# Mutational analysis of a minibinder against phosphatidylethanolamine binding protein 4

The target was phosphatidylethanolamine binding protein 4 from Clupeocephala.

Target sequence, possibly a single domain: MCSRNNSICSHNSLTFRDRQNEDFPAIKPPSQRPITKKTYVLVMVDPDAPSRSKQTSAYWRHWLVVDIQGSALKKGQIEGTSLTDYNPPTPPQKSGFHRYQFMLFEQPPGTPVSLTNKEKASRGKWDFQAFITRFDLGEPVATLQFLTQNYKD

Starting binder sequence: MIILDVALPDLRIAVRLDDDNDIEFEILNFIDGEPVLFAGRVPLDADGRASATQQLPDGRTYSVTVSYRAPR

Predicted complex (target, then binder):
């Protein structure tokens, strides 16, 4: 557990809003089924690995949870199968701003979601679009992106 | 309505859509042990996007972008 020393120090980042918005994926309306009957996929990625200017490890897969119960999601609980365990944002020093992108997808009924052995072997250089296409996830129903950089920058 | 509510060891995110079509958000970041709170209320635009930026006292900037499209 981190101890709390100061509410205003060093975790901060500099950002340019318009550039970040240009990369955000389009969203789709939620399906007509009740949320409690749906399952979801939550994805957390960083396209700016190892740096914003040199994205040679993009996309970096920080977290991937599938089969998330919609009833639990409404309560703020991510109850599903973790295909990639959460890896905190640790942007390298002098790597610029990293976009940490969360995307929530409806999971099509009857479509099991899994990673290949190659995907399991590395979080980096993840072909995220191929994953979306492989499981017919479509566009996300919700997204959030925040920017940060190494705290010493 | 809750759009996204995520609680992780170093990051807490809560995003809601209110009756006025505004996004209320709260991002509490504990990365490297120091809490940073970024919270606000911003309207969704016609494309279902909302953005907010906060300048910290030391001149650094935090930013968030949210996308959501409500059912008709």
């Amino acid at each position: 557990m981190c101890s709390r020393n100061n509410s205003i120090c060093s975790h901060n980042s500099l950002t340019f809003r318009d550039r970040q918005n240009e990369d955000f994926p389009a969203i789709k309306p939620p399906s007509q089924r009740p949320i409690t009957k749906k399952t979801y996929v939550l994805v957390m990625v960083d396209p700016d690995a190892p740096s914003r200017s040199k994205q040679t490890s993009a996309y970096w897969r920080h977290w991937l949870v599938v089969d998330i119960q919609g009833s639990a999601l409404k309560k703020g609980q991510i109850e599903g199968t973790s295909l990639t365990d959460y890896n905190p944002p640790t942007p390298p020093q002098k790597s610029g701003f990293h976009r940490y992108q969360f995307m929530l997808f409806e999971q099509p009924p009857g479509t099991p979601v899994s990673l290949t052995n190659k995907e399991k072997a590395s979080r980096g250089k993840w072909d995220f679009q191929a994953f979306i296409t492989r499981f017919d996830l479509g566009e996300p129903v919700a997204t959030l992106q925040f920017l940060t950089q190494n705290y010493k920058d | 309505m809750i759009i996204l509510d995520v609680a992780l060891p170093d990051l807490r995110i809560a995003v809601r859509l209110d009756d006025d079509n505004d996004i209320e958000f709260e991002i509490l970041n504990f990365i490297d042990g120091e809490p940073v709170l970024f919270a606000g209320r911003v309207p969704l635009d016609a494309d279902g996007r909302a953005s907010a930026t906060q300048q910290l006292p030391d001149g650094r900037t935090y930013s968030v972008t949210v996308s959501y499209r409500a059912p008709r």

All structures and outcomes described here were computed, and none was confirmed by experiment.

## Round 1: I27→E

Binder I27, on strand 3, only grazed target F146. Its mutation to glutamate made predicted binding weaker, and the starting sequence remained the working design. The variant could not be placed reliably on the target. A carboxylate was probably a poor neighbour for the aromatic ring, which offers little to repay the cost of stripping water from a charge.

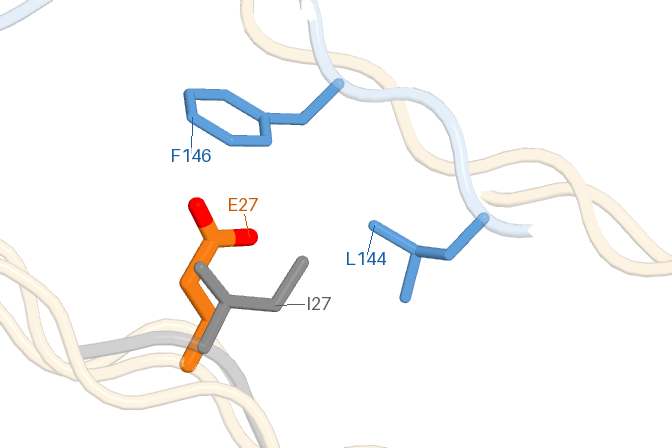
Binder mutation I27→E beside target L144 and F146, with the old side chain in gray, the new one in orange and target residues in blue. These views use one predicted model apiece and draw its polar contacts as dashes; only those that persist from model to model count as bonds in the text.

## Round 2: L56→R

Arginine replaced binder L56, a strand 5 residue with no consistent target contact. Predicted binding was stronger, and L56→R entered the working design. The binder shifted on the target, but the arginine found no regular partner either, so direct contacts did not explain the gain.

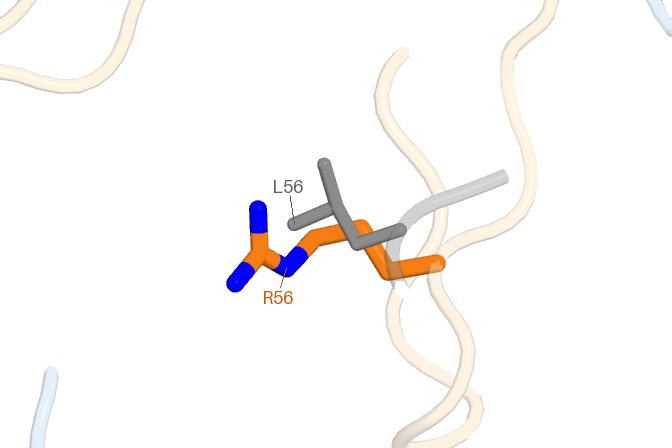
Binder mutation L56→R, with no target residue near enough to be shown.

## Round 3: Q54→A

Binder Q54, also on strand 5 and also without a lasting target contact, was shortened to alanine. The result was weaker predicted binding, and glutamine was kept. No dependable model of the complex emerged. The contacts gave no explanation, although alanine's low preference for β-strands may have played a part.

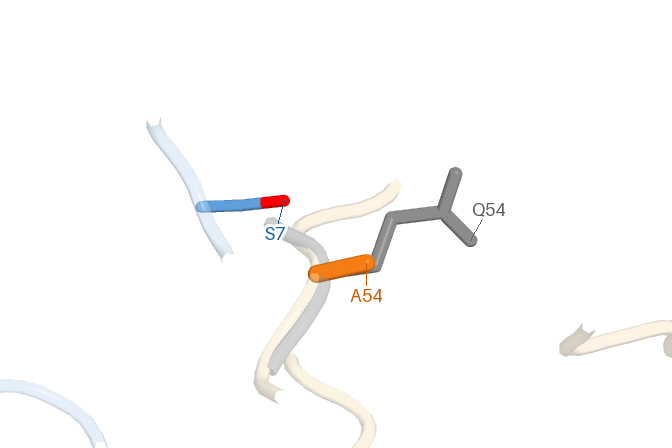
Binder mutation Q54→A with target S7.

## Round 4: L8→V

On strand 1, binder L8 rested against target W63 and Y86. With valine in its place, predicted binding was weaker, and the mutation was dropped. The variant's position on the target was uncertain. Valine is hydrophobic but shorter than leucine and branched closer to the backbone, so it may have fitted the two rings less well.

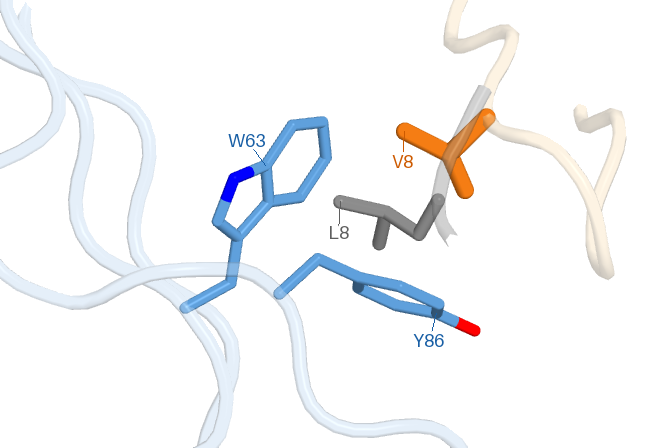
Binder mutation L8→V with target W63 and Y86.

## Round 5: V6→T

Binder V6, a strand 1 residue lying against target W63, was mutated to threonine. Predicted binding became much weaker, so the working design retained valine. The complex had no well-defined arrangement. Threonine has nearly the shape of valine but carries a hydroxyl in place of a methyl, which suggests that polarity beside the tryptophan caused the loss.

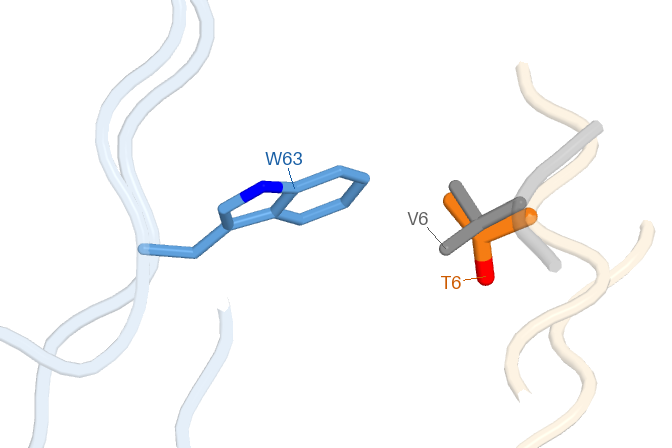
Binder mutation V6→T with target W63.

## Round 6: S67→W

Binder S67, on strand 6, hydrogen-bonded to target T143, both between the backbones and through a side chain. Tryptophan at this position gave much weaker predicted binding and was not adopted. No reliable binding mode was found. The bulky indole probably could not fit where the binder and target strands ran close enough to pair.

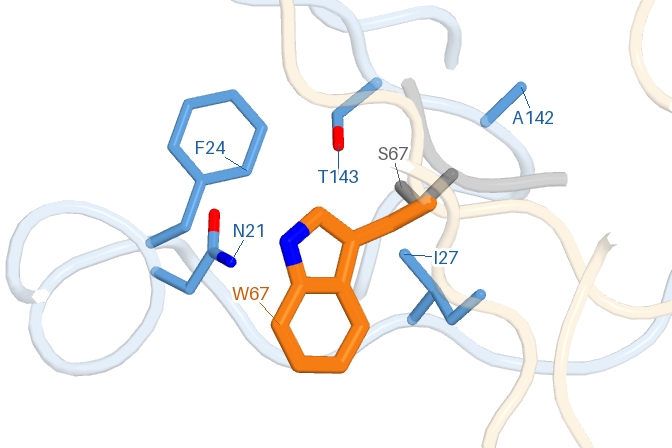
Binder mutation S67→W among target N21, F24, I27, A142 and T143.

## Round 7: L8→A

Binder L8, still in contact with target W63 and Y86, was cut back to alanine. Predicted binding was much weaker, and leucine stayed. The variant's contacts could not be assigned with confidence. The loss exceeded that with valine, consistent with a need for enough nonpolar side chain to reach both rings.

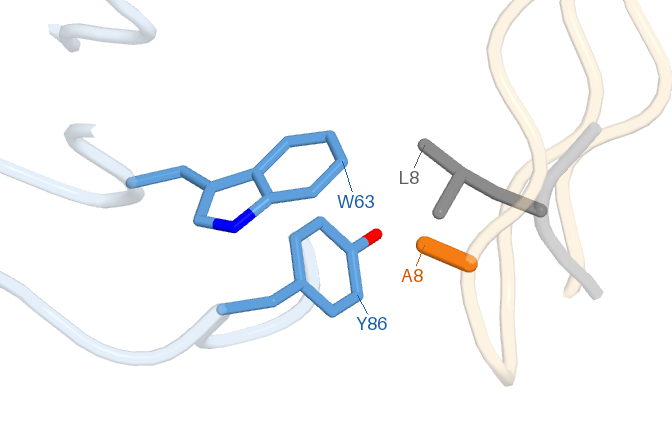
Binder mutation L8→A with target W63 and Y86.

## Round 8: I2→E and D32→F

This round combined I2→E on binder strand 1 with D32→F in a binder loop. The isoleucine had no persistent target contact, whereas the aspartate lay against target Y151. Together the mutations weakened predicted binding, and neither was kept.

In the shifted complex, binder E2 brushed target K74, and binder F32 met target P91, N150 and Y151. The phenylalanine's wider reach thus came with no net benefit, and the loss could not be assigned to either mutation alone.

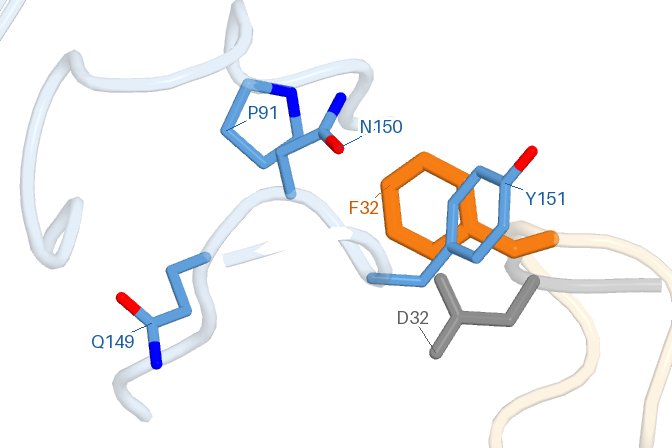
Binder mutation D32→F with target P91, Q149, N150 and Y151.

## Round 9: T65→D

Binder T65, on strand 6, shared a backbone hydrogen bond with target Q145. Changing it to aspartate strengthened predicted binding, and the mutation was carried forward. The binder moved but preserved the backbone bond, while the aspartate added a further hydrogen bond to target Q145 and packed against it. A carboxylate is a good acceptor for a glutamine amide, so it plausibly reinforced the strand pairing.

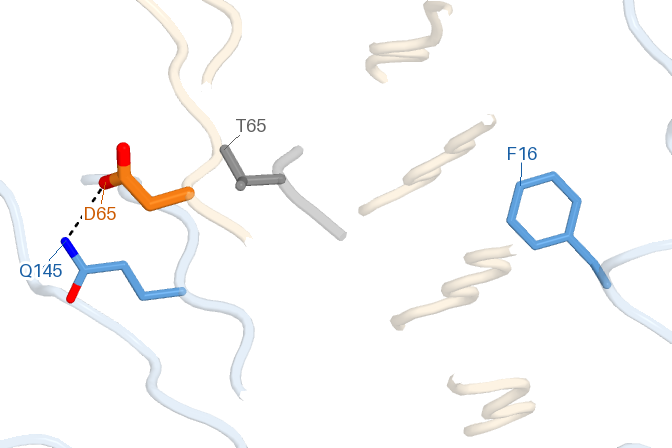
Binder mutation T65→D with target F16 and Q145.

## Round 10: N29→H and A39→E

Binder N29 on strand 3 became histidine, and binder A39 on strand 4 became glutamate. The original residues had made only glancing contact with target F146 and I8, respectively. The pair produced stronger predicted binding, and both joined the working design.

With the binder repositioned, its H29 lay against target P89, while its E39 had no regular partner. Binder I31 gained packing against target Y151, and binder D32 gained a hydrogen bond to the same tyrosine, although binder R69 lost its packing against target V141. The fit of the histidine ring against proline and the closer hold on the tyrosine may have helped, but neither mutation was tested separately.

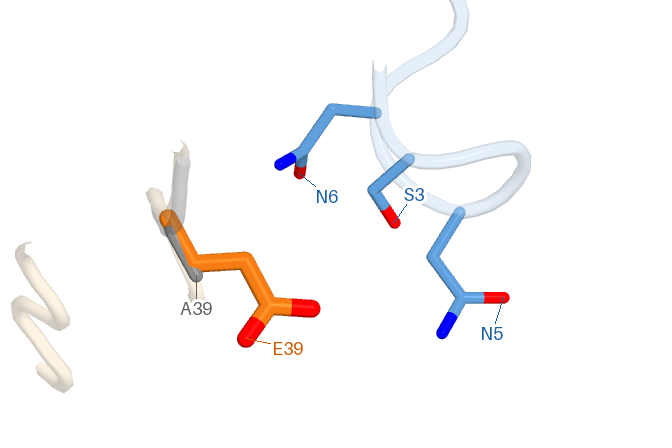
Binder mutation A39→E with target S3, N5 and N6.

## Round 11: L8→H

Histidine was substituted for binder L8, the leucine against target W63 and Y86. This left predicted binding much weaker, and the working design was unchanged.

The histidine still touched both rings, but the binder sat differently. Binder V6 gained contact with target L42, and binder L11 with target W63 and Y86. Meanwhile, binder P9 came away from target Y86, and binder D10 lost both its hydrogen bond to that tyrosine and its contact with target P88. The flat, polar imidazole probably could not reproduce leucine's fit and disturbed the adjoining loop.

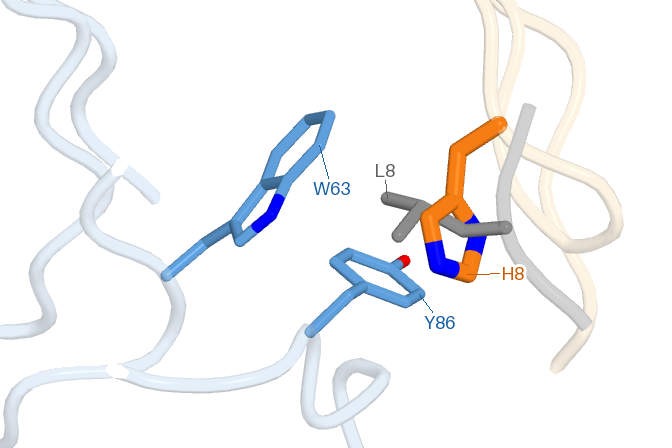
Binder mutation L8→H with target W63 and Y86.

## Round 12: R41→L

Binder R41, on strand 4, had no sustained contact with the target and was mutated to leucine. Predicted binding was essentially unchanged, and arginine was retained. The binder shifted, but leucine likewise did not engage the target, which probably explains why removing the charge mattered little.

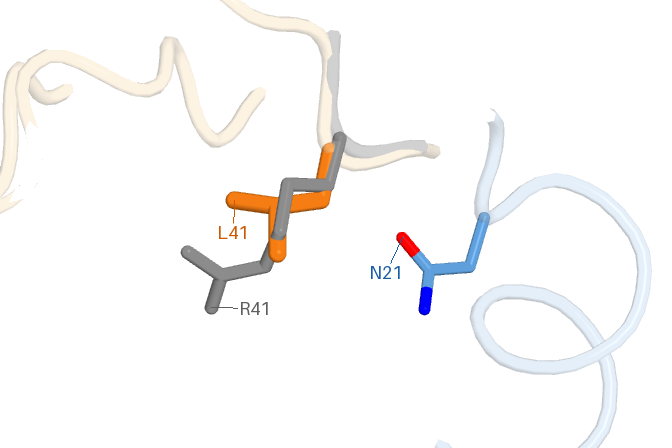
Binder mutation R41→L with target N21.

## Round 13: V66→K

Lysine replaced binder V66, which packed from strand 6 against target L144. Much weaker predicted binding followed, and the mutation was discarded. The variant had no trustworthy placement. A long, charged side chain was probably incompatible with this nonpolar contact in the middle of the paired strands.

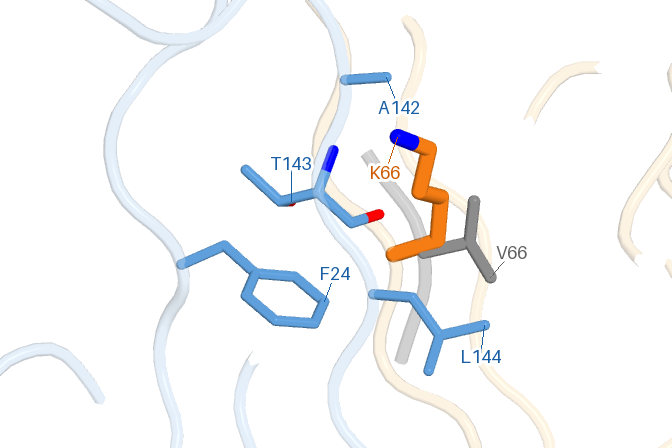
Binder mutation V66→K with target F24, A142, T143 and L144.

## Round 14: D5→N

Binder D5, on strand 1, sat against target G76 and was changed to asparagine. Predicted binding grew stronger, and the working design took up the mutation. The binder's position changed, yet asparagine touched the same glycine, so the contacts alone did not account for the gain. A neutral amide may be easier than a carboxylate to accommodate against the backbone of this target loop.

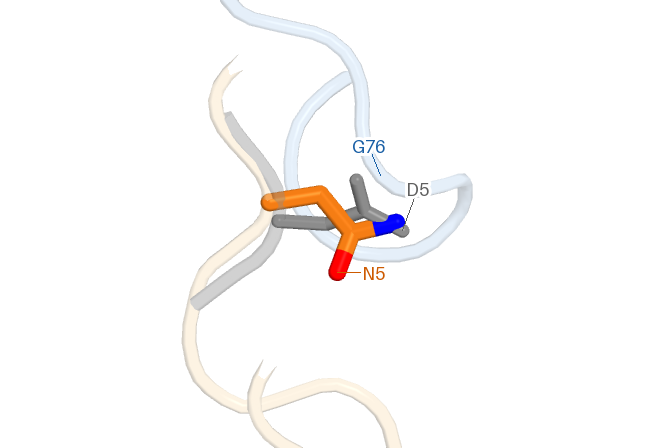
Binder mutation D5→N with target G76.

## Round 15: V36→L and T61→L

Leucine was introduced at binder V36 on strand 4 and binder T61 on strand 6. The valine had no stable target contact, and the threonine only skimmed target F97 and L147. Predicted binding stayed about the same, and neither mutation was carried forward. In the shifted complex, binder L36 still lacked a partner and binder L61 merely grazed target F97, so the larger side chains apparently added little useful packing.

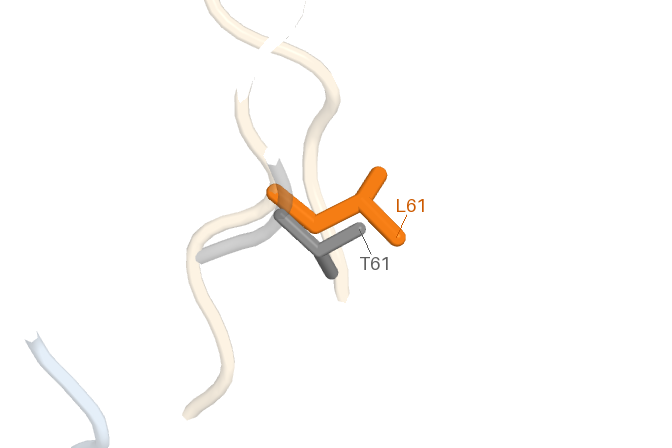
Binder mutation T61→L, with no target residue near enough to be shown.

## Round 16: L8→Y and D65→P

Binder L8, against target W63 and Y86, became tyrosine, while binder D65, hydrogen-bonded to target Q145, became proline. Predicted binding was much weaker, and both mutations were rejected. The complex could not be modelled with confidence. Tyrosine may have been too large for the leucine site, and proline lacks the backbone NH used in strand pairing. Either or both could have been responsible.

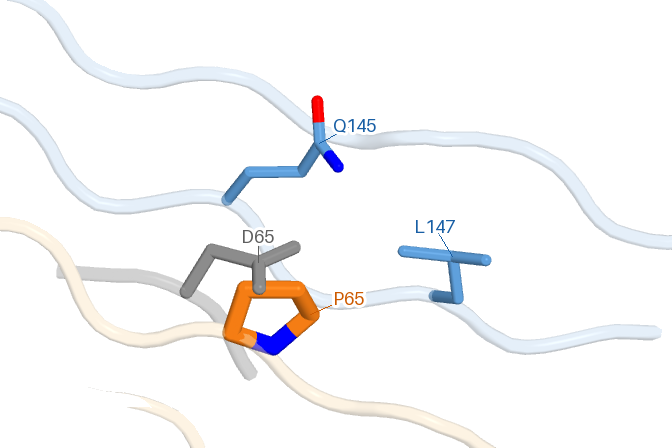
Binder mutation D65→P with target Q145 and L147.

## Final design and preferences of the target

The best design carried D5→N, N29→H, A39→E, L56→R and T65→D. Its predicted binding was much stronger than that of the starting design, and its interface was modelled with confidence.

Final binder sequence: MIILNVALPDLRIAVRLDDDNDIEFEILHFIDGEPVLFEGRVPLDADGRASATQQRPDGRTYSVDVSYRAPR

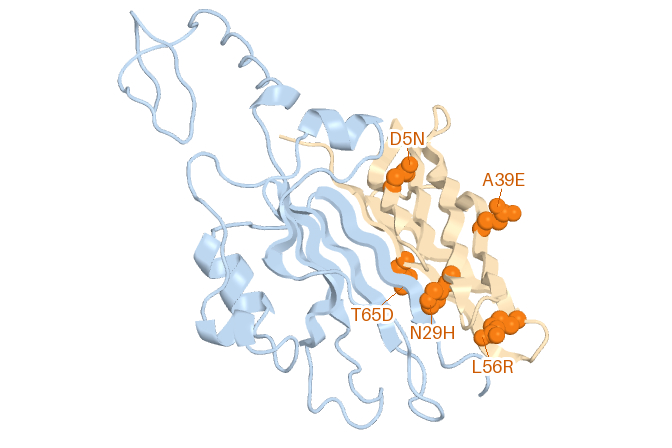
The final complex, with the target in pale blue, the binder in pale orange and side chains that differ from the start as orange spheres.

The predictions favored a binder whose strand 6 paired with the target's sheet, with binder S63, D65, S67 and R69 forming backbone hydrogen bonds to target L147, Q145, T143 and V141, respectively. Along this binder strand they preferred aspartate to threonine at position 65, nonpolar valine to lysine at 66, and small serine to tryptophan at 67.

Beside the paired strands, binder V6, L8, L11, I13, I27, V64 and V66 covered a hydrophobic surface formed by target W63, Y86, F102, L144 and F146. Binder position 8 was especially selective, with leucine outperforming valine, alanine and histidine. Around this core, binder D10 and D32 hydrogen-bonded to target Y86 and Y151, respectively, and binder R60 to the backbone of target Y151 and D153. A neutral amide was preferred at binder position 5, against target G76. Binder H29, against target P89, was favored in combination with A39→E.

Overall, the predictions favored well-fitted aliphatic side chains in the core and hydrogen-bonding groups around it. They argued against polarity or charge at binder positions 6, 27 and 66, shorter or more polar residues at 8, and bulk at 67.